The target was a beta-lactamase from Campylobacter.

Target sequence: MKKMILFLLVLMNLAFSSEELTQAQVEYVEKECENGNLKYCTLIGEYYYLYGGIKIDYKKARYYFEKVCKIGEVAQKDESFIESCGNLGNIYYSGLGTTKNYKKAFKLYEMVCNAGSAIACSNMGLMYQNGKGVKKDVAKGLSYMRKACDVGDWNGCRNFAAYHYGHGNKNEAAPYFKKACELGRLDSSTQSNPNYKSLWQMTCSMYDVLK

Starting minibinder sequence: MESAEEQAEPLIEKFFESDDRDDDDPGYFPIKLEIIKELFDRFKSDTPATARLLARALRRLNPPQPFR

Predicted structure:
């Protein structure tokens, strides 16, 4: 009961406020991670990666994400693997608290995309489109964007549709702009972030032009 | 007289003339987004050329997304 209540309080604090975890809460979650409870490793990794204002610590985030990612390399996909390995990919892609490493980021995104992450598939599509960590290949990039769209990433749909419309293929583009608008409307992360919501709104406007 | 496409294209090309920058850096996405929003506000006419140009810009906006 105490462990469940403390876990729920940590989740509520992270989900509903930008307040820092108390030192006691941090120590509890770190201890549970070190005792082998991988969901706590993902949780504290996310805390150091996204939350806490001055408590953001990309080296610590990397440490905890690596613990989960290494175990998940041989296990069935779950949300902890996808979150931790995917965010570890972001860390290497952007050089957050480490040297930027596109090849390592690509390998991580590939594992996570194959595990069913739409976001990771989109990231691979971008890396091919821009020649980062792999030889530039726009056609392969589009293939990954379509794959991301098919598994539910509205940004993959948007990228794919925008490429085709920009090249005069409006009949190919229209259904993907529609799907991007529909998927983004249902995506709570997009709707709660003003910048992502603006991108989504512009995407819907493109479908209005095409119909 | 300059078309909407002729006015918009230099602004869009300015933001996408180099992929040397880290386009996925969280600090750069809001900046790119604001400029593309301004282009949408100025050039959201239904002309096919303007719409295709805005589609190219929209393709290049790639939000940094944490995995959750």
């Amino acid at each position: 009961m105490k462990k469940m209540i403390l876990f729920l309080l940590v989740l509520m604090n992270l989900a509903f406020s930008s307040e820092e975890l108390t030192q006691a809460q941090v120590e509890y979650v770190e201890k549970e991670c070190e005792n082998g409870n991988l969901k706590y490793c993902t949780l504290i990794g996310e805390y150091y990666y996204l939350y806490g204002g001055i408590k953001i610590d990309y080296k610590k985030a990397r440490y905890y994400f690596e613990k989960v990612c290494k175990i998940g390399e041989v296990a069935q996909k779950d949300e902890s693997f996808i979150e931790s390995c995917g965010n570890l990919g972001n860390i290497y892609y952007s050089g957050l608290g480490t040297t930027k490493n596109y090849k390592k980021a690509f390998k991580l995104y590939e594992m996570v995309c194959n595990a069913g992450s739409a976001i990771a598939c989109s990231n691979m599509g971008l890396m091919y489109q821009n020649g980062k960590g792999v030889k530039k290949d726009v056609a392969k990039g589009l293939s990954y964007m379509r794959k991301a769209c098919d598994v539910g990433d509205w940004n993959g749909c948007r990228n794919f549709a925008a490429y085709h419309y920009g090249h005069g293929n409006k009949n190919e583009a229209a259904p993907y702009f529609k799907k991007a608008c529909e998927l983004g409307r249902l995506d709570s992360s997009t709707q709660s972030n003003p910048n992502y919501k603006s991108l989504w709104q512009m995407t819907c406007s493109m479908y209005d032009v095409l119909k | 007289m300059e078309s909407a496409e002729e006015q918009a294209e230099p602004l869009i090309e300015k933001f996408f003339e180099s992929d040397d920058r880290d386009d996925d850096d969280p600090g750069y996405f809001p900046i790119k987004l604001e400029i593309i929003k301004e282009l949408f506000d100025r050039f959201k006419s239904d002309t096919p050329a303007t719409a295709r140009l805005l589609a190219r810009a929209l393709r290049r906006l790639n939000p940094p997304q944490p995995f959750r």

All structures and effects on binding described here were computed predictions, not measurements.

With F29D, the binder was predicted to bind less avidly than the starting design, which remained the template (the best design so far). F29, in binder helix 2, had rested against target N195 and Y196. The mutant could not be placed reliably, but a short, charged aspartate was probably a poor substitute for an aromatic ring there.

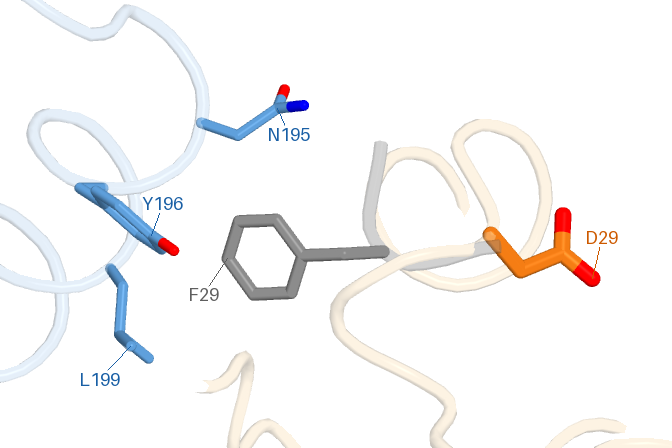
F29D beside target N195, Y196 and L199, with the old side chain gray, the new one orange and target residues blue. Dashes in these pictures mark polar contacts in a single prediction; only those that persist from model to model count as bonds in the text.

The affinity of F29Q+L54A+L58K+P66I was estimated to be far lower than the template's. Besides changing F29, it replaced binder L58, a helix 3 residue lying against target R158, M202 and M206, and loop residue P66, which touched target L50. Binder L54 had no stable target contact. Lysine near an arginine was a plausible liability, but no dependable pose emerged and no mutation could be singled out.

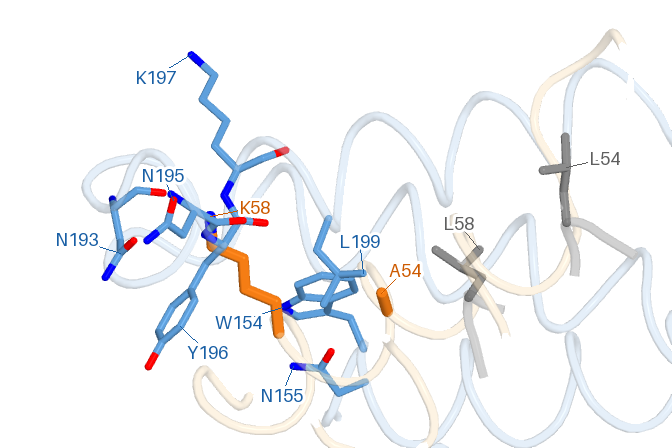
L58K and L54A overlaid on the earlier pose, with target W154, N155, Y196 and L199.

In simulations of the complex, I36L+R59S bound far more favorably and became the template. In binder helix 2, L36 met target M202 just as isoleucine had. In helix 3, S59 kept the backbone hydrogen bond to target N159 and nestled against A162 and Y163, while binder L58 traded target M202 for A162. The small serine may have let the helix seat better, although neither mutation was tested alone.

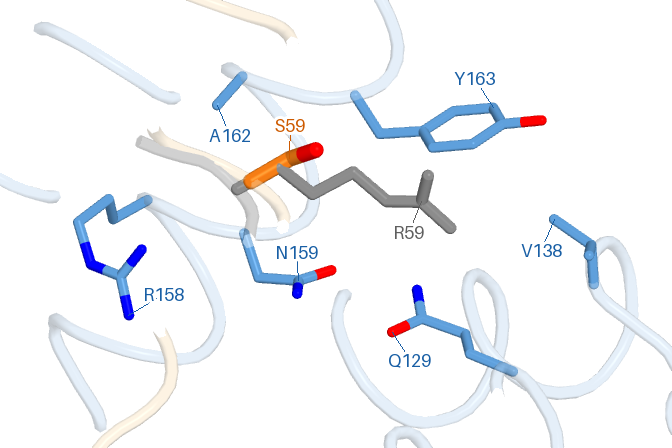
R59S with target R158, N159, A162 and Y163.

Bearing F29S+R56T+L58D+P63Y, the binder was expected to bind far less strongly. In the template, binder R56 had touched target G166 and H167, L58 had reached target R158, A162 and F177, and loop residue P63 had joined F29 against target Y196. The mutant's position was uncertain, so the loss of hydrophobic packing was only a likely explanation.

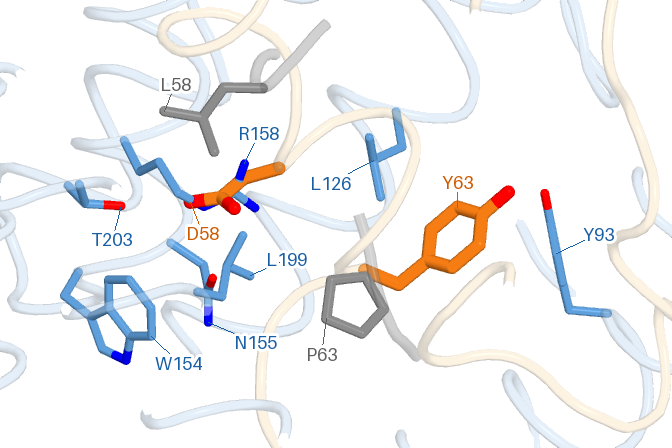
L58D and P63Y overlaid on the earlier pose, with target W154, R158, L199 and T203.

With A55L+L61N, the modelled binder held the target far less avidly. A55, in binder helix 3, had fitted against target A162 and Y165, and the backbone of loop residue L61 had hydrogen-bonded to target R158. Leucine may have crowded the helix, or asparagine may have been too polar for the loop, but there was no trustworthy structure to decide.

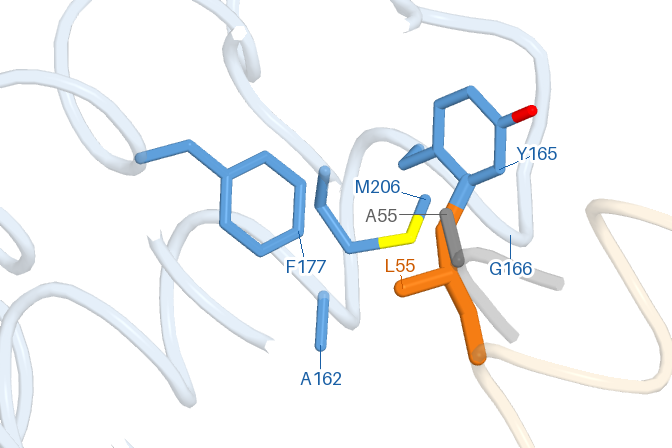
A55L with target A162, Y165, F177 and M206.

The estimated affinity of D22S+A55I+R56K+F67W fell far below the template's, with no clear binding arrangement. Binder loop residue D22 had formed a salt bridge with target K132. F67, in the binder's tail, had occupied a pocket lined by target residues including G86, N87, Y109, V112, I119 and A120. Tryptophan may have overfilled it, though the lost charge and the helix 3 mutations could also have mattered.

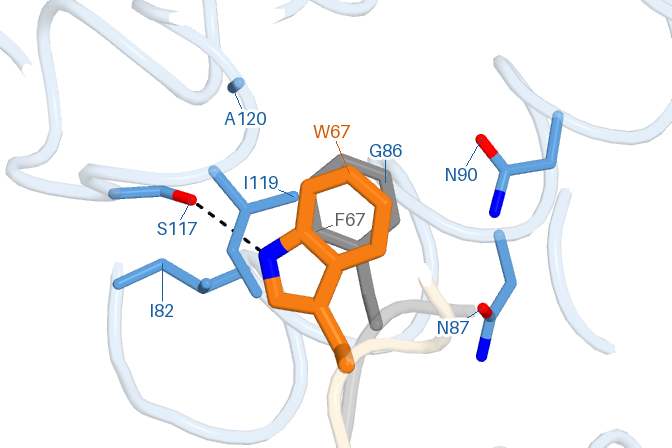
F67W with target G86, N87, I119 and A120.

In simulations, D22S+A55L+L58M+F67Y bound far less favorably than the template. It again removed the acid facing target K132 and enlarged binder A55 and F67, this time also swapping L58 for a more flexible methionine. Crowding was a reasonable suspicion, but the complex was too uncertain to show it.

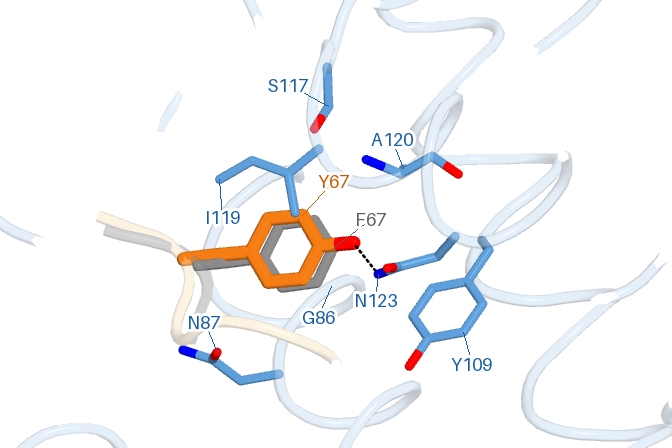
F67Y with target N87, Y109, S117 and A120.

Carrying D22Y+L36Y+F40M+L61K, the binder was predicted to bind far less strongly. Binder helix 2 had covered target M202 with L36 and F40, and F40 had also reached target M206. Reshaping this hydrophobic face may have hurt, as may losing the D22 salt bridge or placing lysine near target R158. The new contacts could not be established.

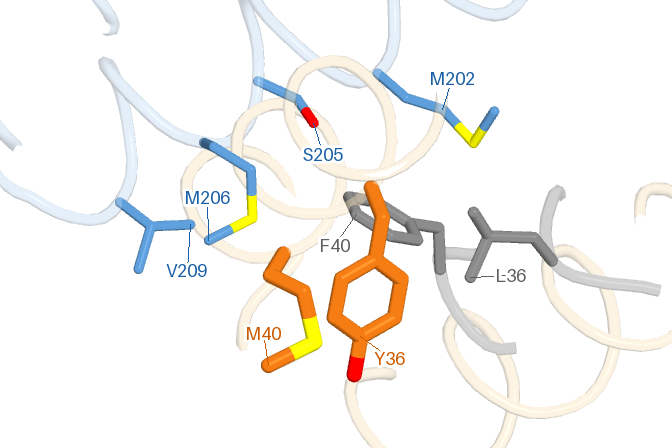
L36Y and F40M overlaid on the earlier pose, with target M202, S205, M206 and V209.

With F40A+A51R, the binder was expected to bind far less avidly. Alanine at binder position 40 lost the ring's hold on target M202 and M206. In helix 3, R51 kept the contact with target Y165 and added V209. Uncovering the methionines seemed the likelier cause, and the added contact evidently did not rescue the mutant.

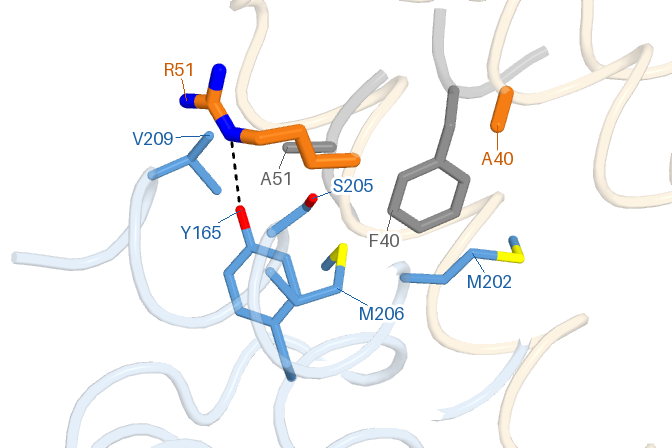
A51R and F40A with target Y165, M202, M206 and V209.

The affinity of D24Q+K44R+A51P+S59L was estimated to be lower than the template's. In the binder's loops, Q24 touched target S94 and K100 but lacked aspartate's salt bridge to K100, while R44, like the lysine before it, only grazed the target. Binder P51 met target Y165 and V209, and L59 lost the backbone hydrogen bond to target N159. Neither binder L58 nor L59 reached target A162, suggesting that helix 3 sat less well.

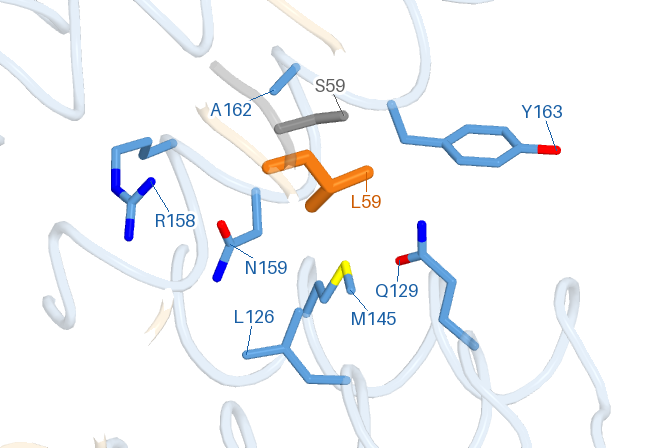
S59L with target R158, N159, A162 and Y163.

In the simulated complex, A55G+F67I bound far less favorably. Without its methyl group, binder position 55 merely brushed target A162, Y165 and G166, and nearby binder R52 and S59 lost target Y165 and Y163, respectively. Binder I67 kept the backbone hydrogen bond to target N87 but no longer reached Y109 or V112 in the pocket. Both sites appeared underfilled, and either could have driven the decline.

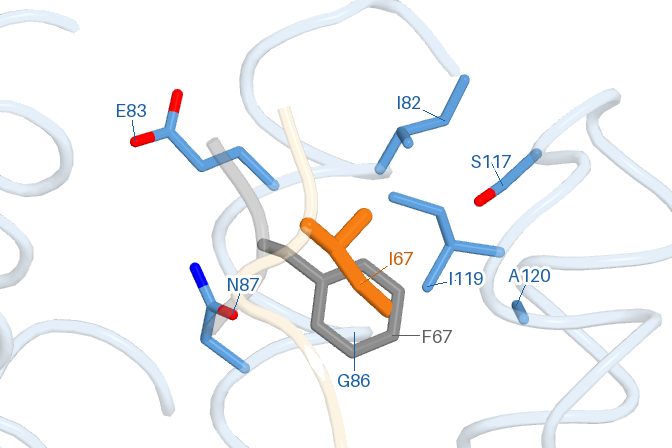
F67I with target I82, G86, N87, I119 and A120.

Bearing A55V+L58E, the binder was computed to bind far less strongly. Binder V55 added a contact with target M206, and E58 formed a salt bridge with target R158 and a hydrogen bond to T203. However, position 58 gave up target A162 and F177, and binder S59 lost its hold on target N159, A162 and Y163. Attractive polar pairings had apparently come at the expense of the helix's overall fit.

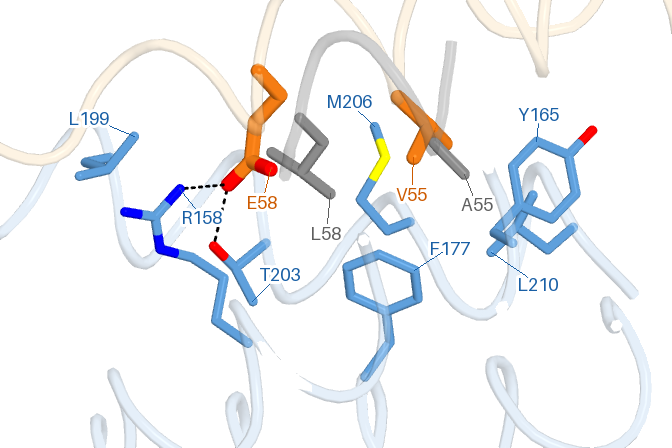
L58E and A55V with target R158, Y165, F177, T203 and M206.

With L36E+Q65I, the binder was predicted to bind far less avidly, and its placement was unresolved. Glutamate put a charge where binder L36 had covered target M202, a poor chemical match. Binder Q65, in the tail, had hydrogen-bonded to target N90 through its backbone, which isoleucine could in principle also do, so that mutation's share was unclear.

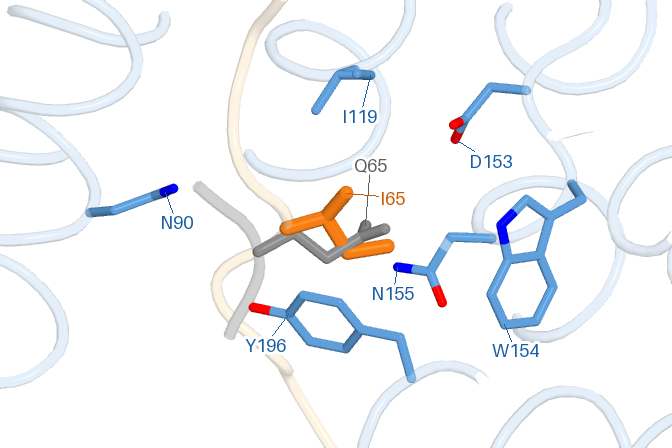
Q65I with target N90, I119, D153 and N155.

The L61I mutant's affinity was estimated to be higher than the template's, and it was carried forward. Binder I61 preserved the backbone hydrogen bond to target R158 and now leaned against target L199. Moving the side-chain branch closer to the backbone probably improved this hydrophobic fit. Elsewhere, binder R60 gained a hydrogen bond to target N130 and binder Q65 met target I119, while binder F29 and L33 lost target N195 and S198, respectively.

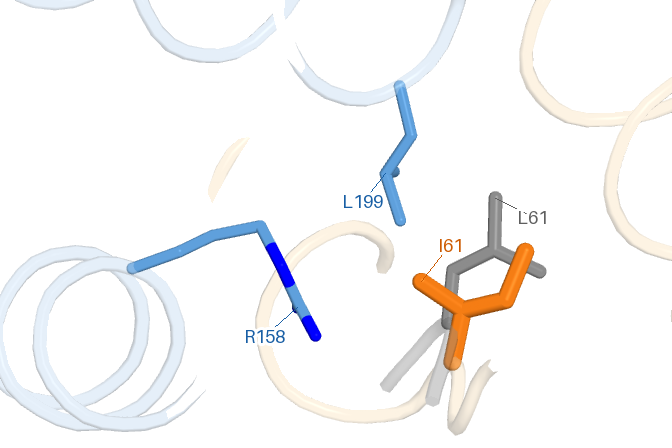
L61I with target R158 and L199.

In simulations, F40T+A55V bound far less favorably than the new template and found no well-defined pose. Threonine removed the binder's ring from target M202 and M206, while valine added bulk facing target A162 and Y165. Both are also beta-branched residues, which tend to suit helices poorly, so fit and helix stability may each have suffered.

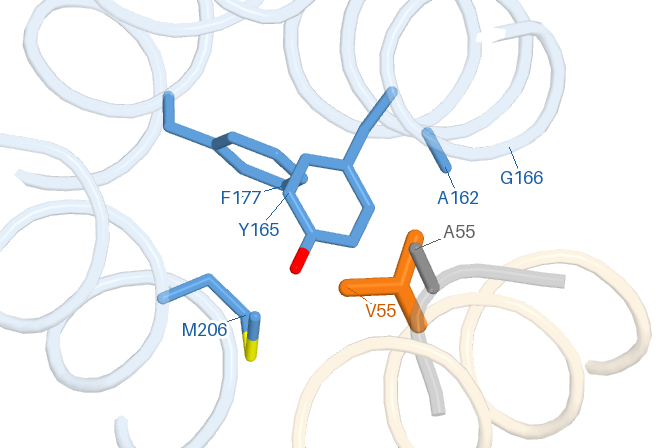
A55V with target A162, Y165, F177 and M206.

Carrying R60L, the binder was expected to bind far less strongly. R60, at the end of binder helix 3, had hydrogen-bonded to target N130, whereas leucine made no lasting target contact. Gains elsewhere, including a salt bridge from binder D19 to target K132, did not compensate. The position seemed to prefer a long polar side chain, although the contacts hardly explained so large a drop.

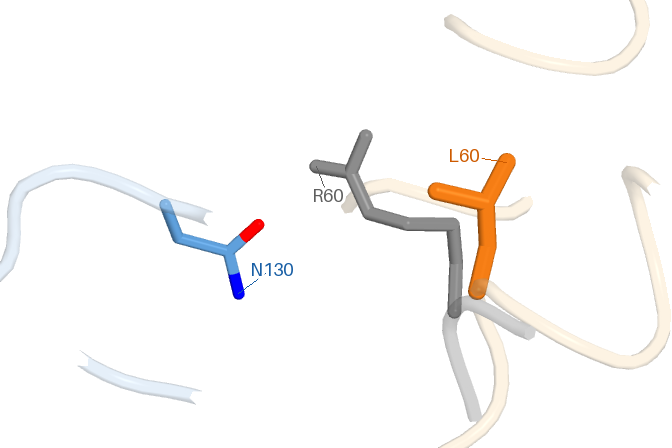
R60L with target N130.

With K32M+P48E+Q65R+P66V, the binder was predicted to bind more avidly, and this mutant became the template. In binder helix 3, E48 touched and hydrogen-bonded to target Y165, where proline had made no stable contact. Binder R65 kept its contacts with target N90 and I119, adding N155 and a salt bridge to D153. Binder V66 covered target Y49 as well as L50, while position 32 still had no consistent partner.

Binder D23 also gained a salt bridge to target K132, and binder D24 engaged target S94 and Y102. Binder R60 lost its hydrogen bond to target N130, suggesting that this bond alone did not account for the R60L result. The added polar pairings plausibly helped, but no mutation was isolated.

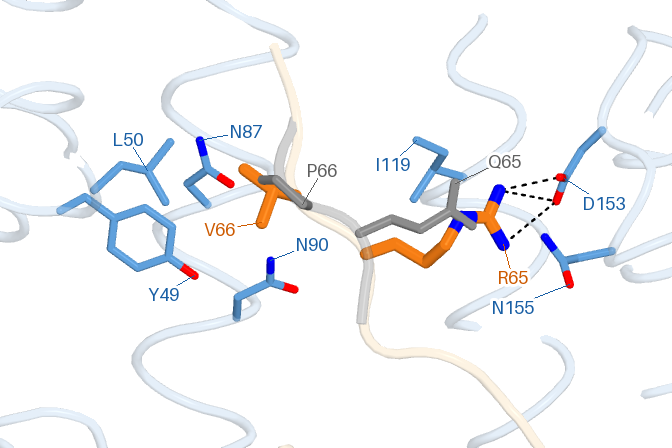
Q65R and P66V with target Y49, L50, N90, I119, D153 and N155.

The best design overall was I36L+R59S+L61I+K32M+P48E+Q65R+P66V, which had a confidently modelled interface and was predicted to bind far better than the start.

Final sequence: MESAEEQAEPLIEKFFESDDRDDDDPGYFPIMLEILKELFDRFKSDTEATARLLARALSRINPPRVFR

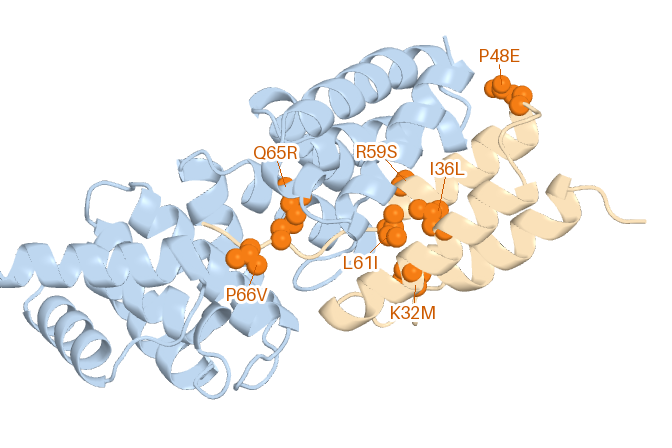
The whole final complex, with the target pale blue, the binder pale orange and side chains that differ from the start as orange spheres.

Taken together, the predictions favored a binder with closely fitted hydrophobic side chains along two helices and a tail. In helix 2, that meant aromatic F29 against target Y196 and L199, with L36 and F40 over the target's M202 and M206 patch. In helix 3, it meant alanine at 55, leucine at 58 and a small serine at 59 around target A162, followed by arginine at 60. In the tail, it meant isoleucine at 61 against target L199 and phenylalanine at 67 in the target's Y109, V112 and I119 pocket.

Around this core, the favored design kept backbone hydrogen bonds to target N87, N90, R158, N159 and Y196. It also paired binder D23, D24, E48 and R65 with target K132, K100, Y165 and D153, respectively. The predictions disfavored mutants that put charge at binder 29, 36 or 58, shrank F40, resized A55 or F67, or replaced R60 with leucine. Only F29D, R60L and L61I were tested alone, so the other preferences remained inferences from combined mutations.